The starting design is a 121-residue nanobody set against the β-strands and adjoining loops of its target, a PqqD family protein from Alphaproteobacteria.

Target sequence: MVTIDTVLVRTDHCLVSEIDNELVMMDVQSGHYFTLDAIGNNIWNRLEQPVRVGDLCVILEQAYAAPLDVITADVLRLLDSMAGEGLVKVAA

Starting nanobody: QVQLQESGGGLVQAGGSLRLSCAASGRTLRILFAGWFRQAPGKEREFVAAINASGSQINYADSVKGRFTISRDNAKNTVYLQMNSLKPEDTAVYYCAAVVQEEGGVINIYWGQGTQVTVSS

Structure prediction before any mutation:
Amino acid sequence: MVTIDTVLVRTDHCLVSEIDNELVMMDVQSGHYFTLDAIGNNIWNRLEQPVRVGDLCVILEQAYAAPLDVITADVLRLLDSMAGEGLVKVAA
Amino acid sequence: QVQLQESGGGLVQAGGSLRLSCAASGRTLRILFAGWFRQAPGKEREFVAAINASGSQINYADSVKGRFTISRDNAKNTVYLQMNSLKPEDTAVYYCAAVVQEEGGVINIYWGQGTQVTVSS
């Protein structure tokens, strides 16, 4: 389970294609595909390098007009989903 | 609504080359991802190569790096796999898979029926 103290980085085995402002992603090992909306796309880009989830949430609060506790709940839910799909991994 | 048609398979001597093609027909607006997978008798299907819509991202299985090249021709909705320096262990049925954006904006994945590649020593 992802927490605010978890450090995550995106995996390197996904290919990405854009449709409008959203991403379609494919895991090359499985052939499964996923979509991310504009906010998920922003998060994906910020995970190019390891980032602490709590720090990510503070950055996103500044980018979007929403309270930090709402941002944090949504980000944790999304990152748990992405981790379950193998899109992100825990960094040391 | 979308069909993938592989071609180019066959029998070839070790060290030889083959070029596989995968053409998408039907209600395809564009191919978002395309890839090649292969399955040898008694083995699980394995990833070979994949390419994204722009061609800016390409990934190869370690076993084929430097020997195989994936490419695409978006005007023809066709994806290619150039296979050089073929080895007997490359013998398999090769499957094309594509994630396509269809008319109406629907995104689906399709698989071809496969084409046999046999590499003799």
């Amino acid at each position: 389970m992802v927490t605010i103290d978890t450090v995550l980085v995106r995996t390197d085995h996904c290919l990405v294609s854009e449709i409008d402002n959203e991403l379609v992603m494919m895991d090359v090992q499985s052939g499964h595909y996923f979509t991310l909306d504009a906010i998920g796309n922003n998060i994906w880009n910020r995970l190019e390098q390891p980032v602490r989830v709590g720090d990510l949430c503070v950055i996103l609060e500044q980018a979007y007009a929403a309270p930090l506790d709402v941002i944090t709940a949504d980000v944790l839910r999304l990152l748990d989903s992405m981790a379950g799909e193998g899109l992100v991994k825990v960094a040391a | 609504q979308v069909q993938l048609q592989e071609s180019g398979g066959g029998l070839v001597q070790a060290g030889g080359s083959l070029r596989l093609s995968c053409a998408a027909s039907g209600r395809t607006l564009r191919i978002l991802f395309a890839g090649w997978f292969r399955q040898a008798p008694g083995k699980e299907r394995e990833f070979v190569a994949a390419i994204n819509a722009s061609g800016s991202q390409i990934n190869y299985a370690d076993s084929v790096k430097g020997r195989f090249t994936i490419s695409r021709d978006n005007a023809k909705n066709t994806v290619y796999l150039q296979m050089n320096s073929l080895k007997p262990e490359d013998t398999a049925v090769y499957y094309c898979a594509a994630v396509v954006q269809e008319e109406g904006g629907v995104i689906n994945i399709y698989w071809g029926q496969g084409t046999q590649v046999t590499v003799s020593s």

All structures and effects on binding described here are computed rather than measured, and may be mistaken. Residues are numbered sequentially along each chain, not by an antibody convention.

In the binder's CDR1, F33 lies across the target's L15 to S17 and V24 to M26, while L32 rests on target I19 and V24 and makes a backbone hydrogen bond to S17. From CDR2, N52 and Q57 hydrogen-bond to the backbone of target V16. CDR3 gathers V99, I107 and I109 around target Y33. Each round makes replacements in the parent, the best design up to that point.

Round 1 combines R30M, N52S and V99M, and is predicted to impair binding. In the parent, R30 grazes target E18, N52 bonds to the V16 backbone, and V99 leans on Y33. The variant cannot be placed reliably on the target, so its contacts are unknown. Serine may be too short to keep the asparagine's hydrogen bond, but any of the replacements could be responsible.

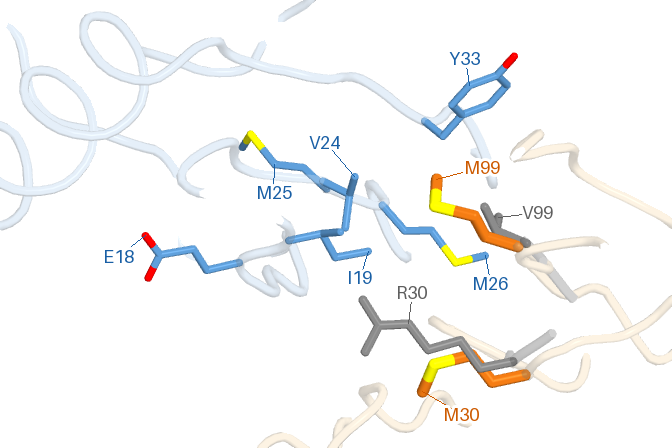
V99M and R30M near target E18, V24, M26 and Y33, with old side chains in gray, new ones in orange and target residues in blue. Here and below, any dashes link polar atoms that lie close in one sampled model; some don't hold up in repeat predictions, and the text doesn't count them.

In round 2, N59H leaves predicted binding about the same and is not kept. Histidine lies against target V28 as asparagine does, and binder I107 gains contact with target V24. One polar side chain seems to serve as well as the other at this CDR2 position.

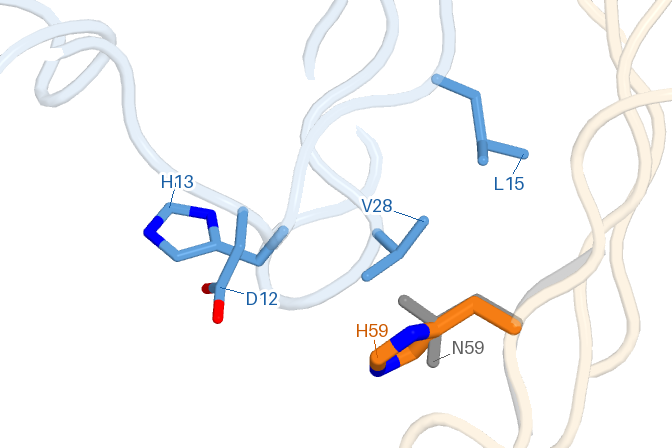
N59H beside target D12, H13, L15 and V28.

Round 3 pairs L32E with A50I, and the calculation disfavors them. Binder L32 ordinarily covers target I19 and V24, while A50 only skims L15, M26 and V28. No dependable pose emerges for the variant. Burying a carboxylate against hydrocarbon side chains is a plausible cost, although the branched isoleucine could also interfere.

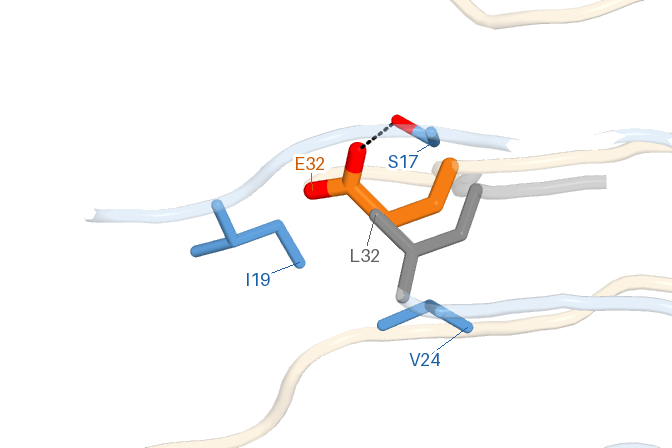
L32E with target S17, I19 and V24.

F33N and N52G, in round 4, are computed to be unfavorable. The binding geometry again becomes uncertain. Asparagine is probably a poor substitute for a phenyl ring on the largely nonpolar patch around target L15, V24 and M26, and glycine has no side chain to bond with the V16 backbone.

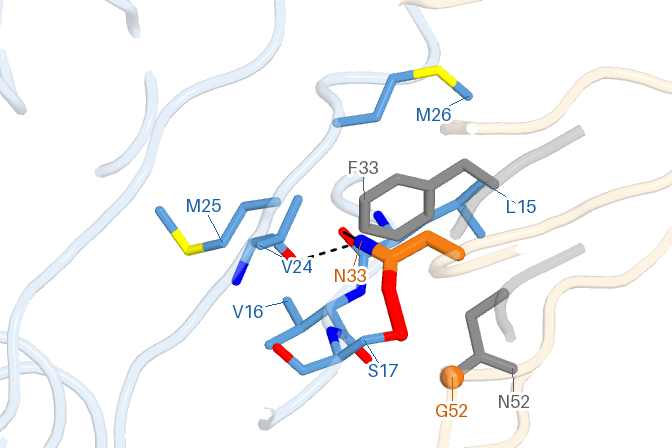
F33N and N52G against target L15 to S17 and V24 to M26.

Round 5 tests A50L, which is essentially neutral in the calculation, so the parent stands. Leucine reaches from CDR2 to settle on target L15, M26 and V28, which alanine hardly meets. There appears to be room here, but filling it brings no evident reward.

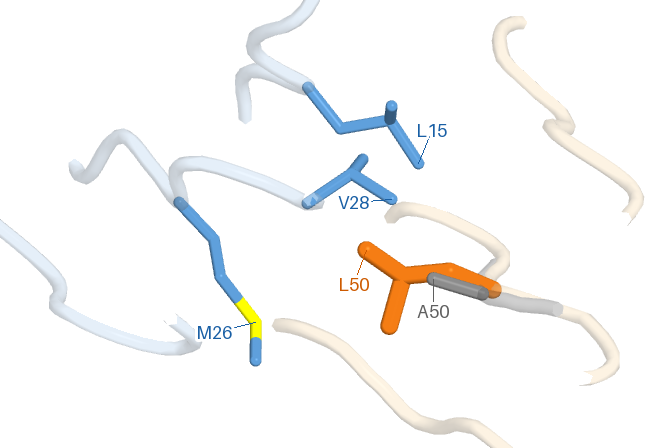
A50L among target L15, M26 and V28.

In round 6, F33W with I51W is predicted to impair binding. The parent's F33 already fits against the target's strands, whereas I51 makes only glancing contact with target L15. Tryptophan may crowd the interface or disturb the nanobody's own packing, but the variant yields no trustworthy pose in which to check.

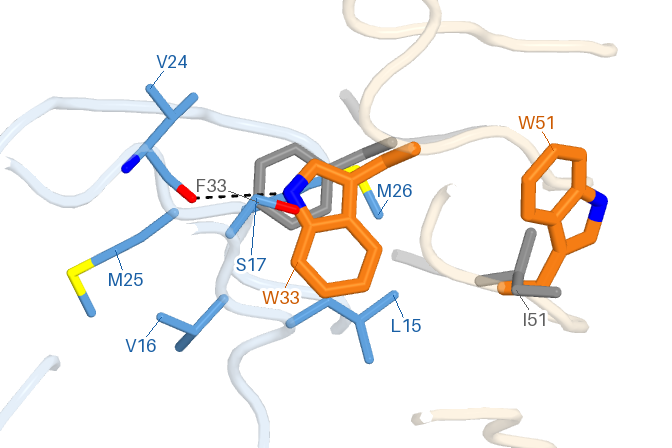
F33W and I51W with target L15 to S17 and V24 to M26.

N108D, in round 7, makes no appreciable difference to predicted binding, and the starting design remains the parent. Both side chains merely brush target Y33, suggesting that a negative charge at this CDR3 position has little to interact with.

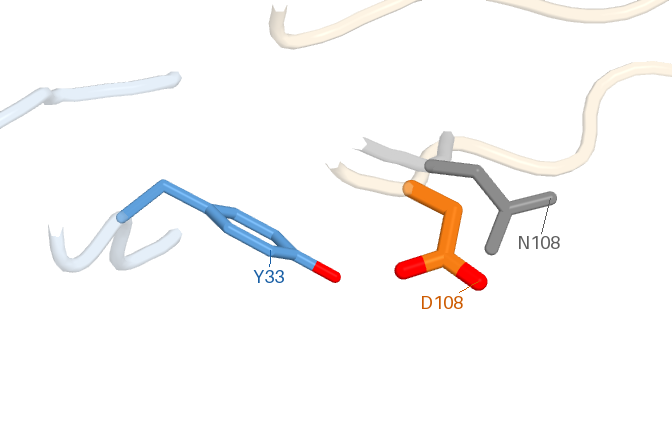
N108D next to target Y33.

Round 8 introduces A53E and I109M, a pair that is favored by the calculation and becomes the parent. Where isoleucine meets only target Y33, the longer, flexible methionine also reaches G31 and H32. Binder F37, A50 and V99 gain contact with target G31, V28 and M26, respectively. Meanwhile, E53 has no stable contact, giving up alanine's backbone hydrogen bond to target S17, and the bonds from binder L32, N52 and Q57 also disappear. Broader packing may outweigh the lost hydrogen bonds, though neither replacement can be credited alone.

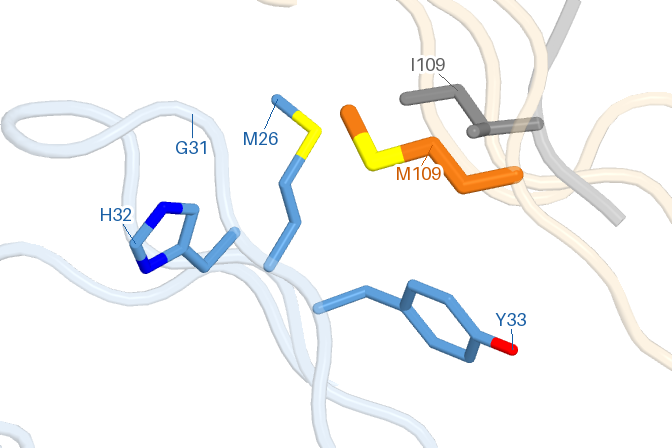
I109M with target M26, G31, H32 and Y33.

In round 9, L29F is predicted to improve binding and is carried forward. Neither side chain at this CDR1 position touches the target consistently, and the only gain is renewed packing of binder I107 on target Y33. An effect on loop shape is possible, but the contacts do not explain the result.

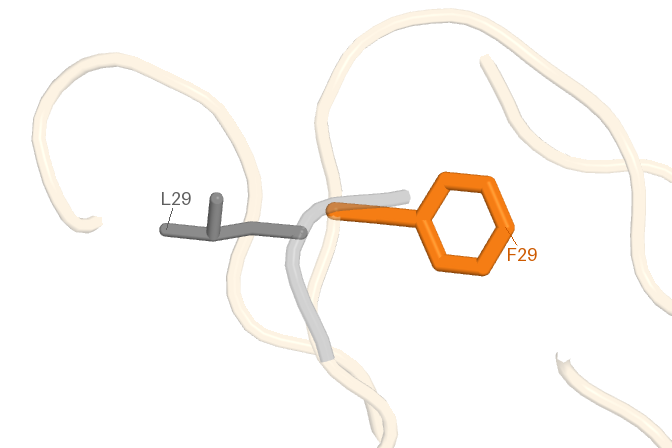
L29F, with no target residue near enough to be drawn.

Round 10 brings together F33I, N59L and Q101L, which are computed to be favorable and give the next parent. Isoleucine keeps the ring's contacts with target L15, V16 and V24 to M26, dropping only polar S17. Binder L59 presses on target H13, L15 and V28, and L101 on I19, where the former amides made only faint contact. Binder A50 now meets target L15, and the hydrogen bonds of L32 and N52 return. Matching aliphatic side chains to nonpolar surface is a likely explanation, although the individual contributions are unresolved.

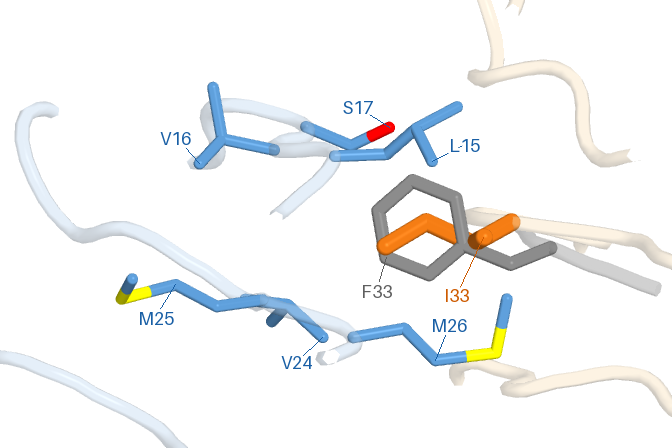
F33I over target L15 to S17 and V24 to M26.

I33V, L59V and I107L, in round 11, are disfavored by the calculation and discarded. Binder V33 retains only target M26, and V59 only L15. L107 keeps its contact with target V24 and its backbone hydrogen bond to Y33, but no longer packs against that residue. All the new side chains are still hydrophobic, so reach and shape probably matter too.

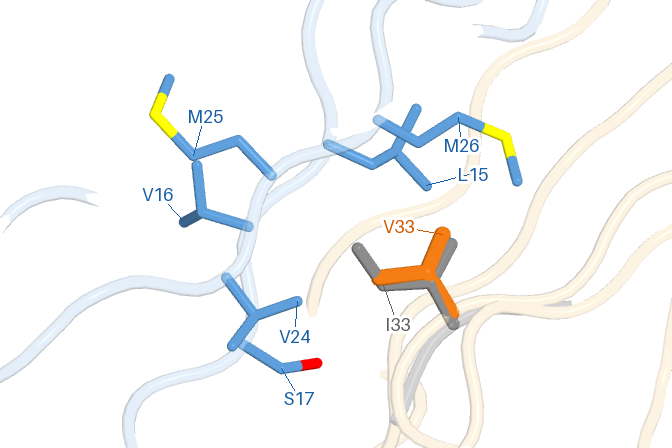
I33V facing target L15 to S17 and V24 to M26.

Round 12 makes L32Y and L59T, and is predicted to impair binding severely. Tyrosine preserves leucine's contacts with target S17, I19 and V24, while threonine leaves H13 and V28 and scarcely reaches L15. Binder A50, L101 and I107 lose their packing on target L15, I19 and V24, respectively. The bulky ring may displace its neighbors, or the small, polar threonine may leave CDR2 poorly seated.

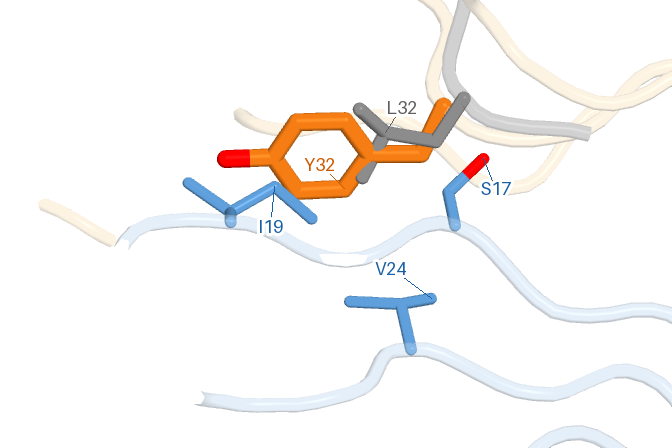
L32Y beside target S17, I19 and V24.

In round 13, L32N and N52H are strongly disfavored by the calculation. Both new residues hydrogen-bond to target S17, but position 32 no longer covers I19 and V24, and position 52 releases the V16 backbone. Hydrogen bonds that this parent makes from E53 to target S17 and from Q57 to the C14 backbone are lost too. The new polar contacts apparently cannot compensate.

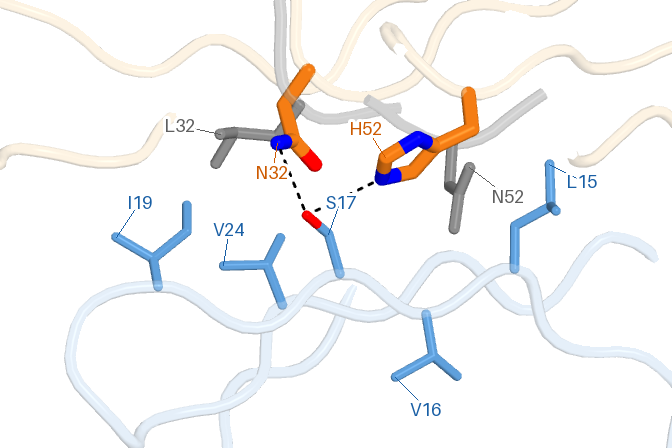
L32N and N52H with target L15, V16, S17, I19 and V24.

Round 14 couples L32N with L59V, a combination computed to be highly unfavorable. Asparagine again bonds to target S17 while abandoning I19 and V24, and valine holds only L15. Binder A50 loses its packing, and N52 and E53 their hydrogen bonds. The large predicted loss in both L32N variants points toward a need for nonpolar contact at position 32, though that replacement is not tested alone.

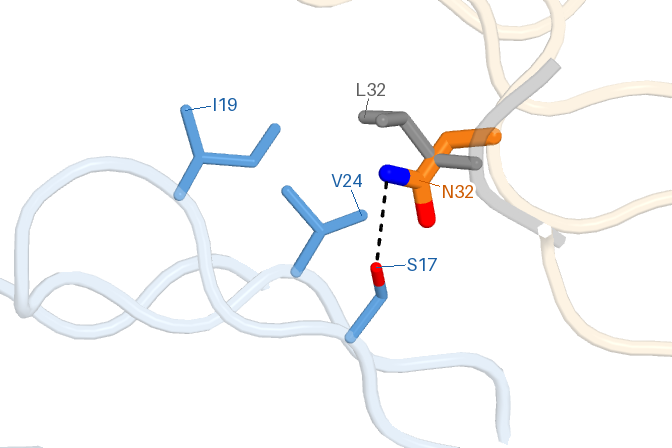
L32N near target S17, I19 and V24.

With I58M and L59P, round 15 leaves computed binding about level, and the parent is retained. Position 58 loses a marginal contact with target L15, while proline keeps L15 but gives up H13 and V28. Valine at position 59 sheds the same contacts, so the predicted losses in rounds 11 and 14 may owe more to the accompanying replacements.

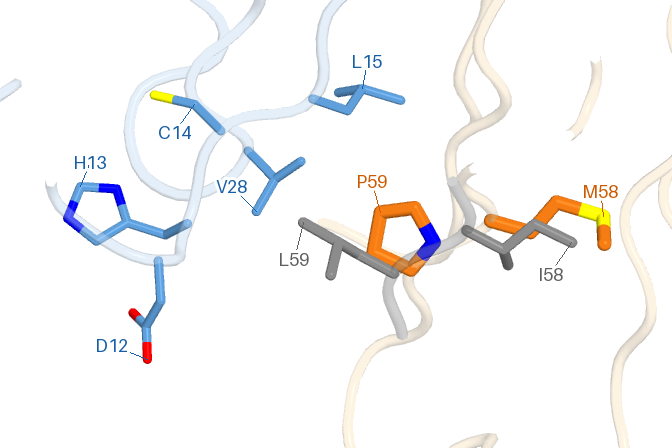
L59P and I58M alongside target D12 to L15 and V28.

Round 16 tries L32V and N108Q, which the calculation neither favors nor disfavors, and the parent stays. Valine maintains the backbone hydrogen bond to target S17 and the packing on I19 and V24, while glutamine remains at the fringe of Y33. Binder N52 gains contact with target L15, and I107 loses its hydrogen bond to Y33. A smaller aliphatic side chain thus seems acceptable at position 32.

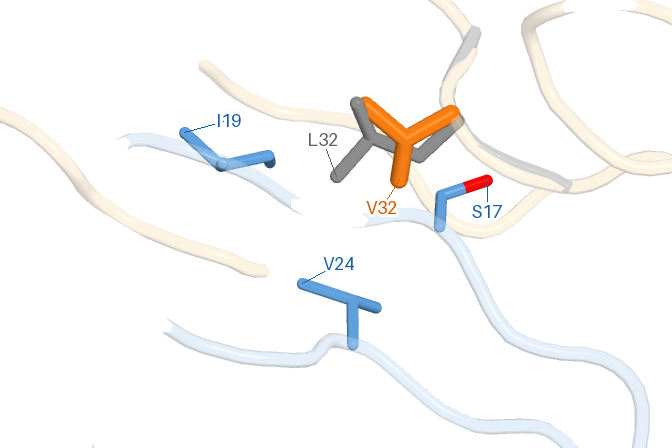
L32V against target S17, I19 and V24.

The best design overall is the one from round 10. It carries L29F, F33I, A53E, N59L, Q101L and I109M, has a confidently modelled interface, and is predicted to bind far better than the starting nanobody.

Final nanobody: QVQLQESGGGLVQAGGSLRLSCAASGRTFRILIAGWFRQAPGKEREFVAAINESGSQILYADSVKGRFTISRDNAKNTVYLQMNSLKPEDTAVYYCAAVVLEEGGVINMYWGQGTQVTVSS

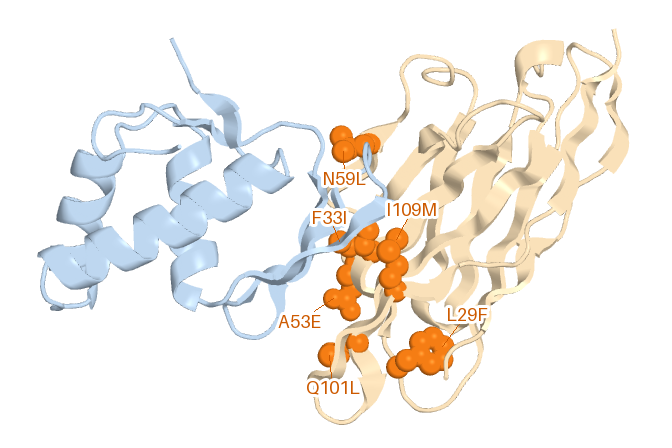
The whole final complex, with the target in pale blue, the binder in pale orange and side chains that differ from the start as orange spheres.

Against this target, the predictions favor aliphatic side chains spread over the nonpolar face of the strands, with hydrogen bonds alongside. At the center, binder position 32 suits leucine or valine against target I19 and V24, and position 33 suits isoleucine or phenylalanine across L15, V16 and V24 to M26. Binder V99, I107 and M109 surround target Y33, with the methionine extending to M26 and G31. Leucines at 59 and 101 belong to a favored combination, although position 59 appears fairly tolerant, and phenylalanine at 29 is favored without steady target contact. The polar interactions to preserve run from binder N52 and Q57 to the target backbone at V16, from Q57 to that of C14, and from L32 and E53 to S17. Positions 50 and 108 accept the neutral replacements seen here, leucine at 50 and aspartate or glutamine at 108, without predicted gain. With the caution that every unfavorable variant carries more than one replacement, the predictions argue against charged, polar or bulky aromatic residues at 32, against polar, undersized or oversized residues at 33, and against giving up the asparagine at 52.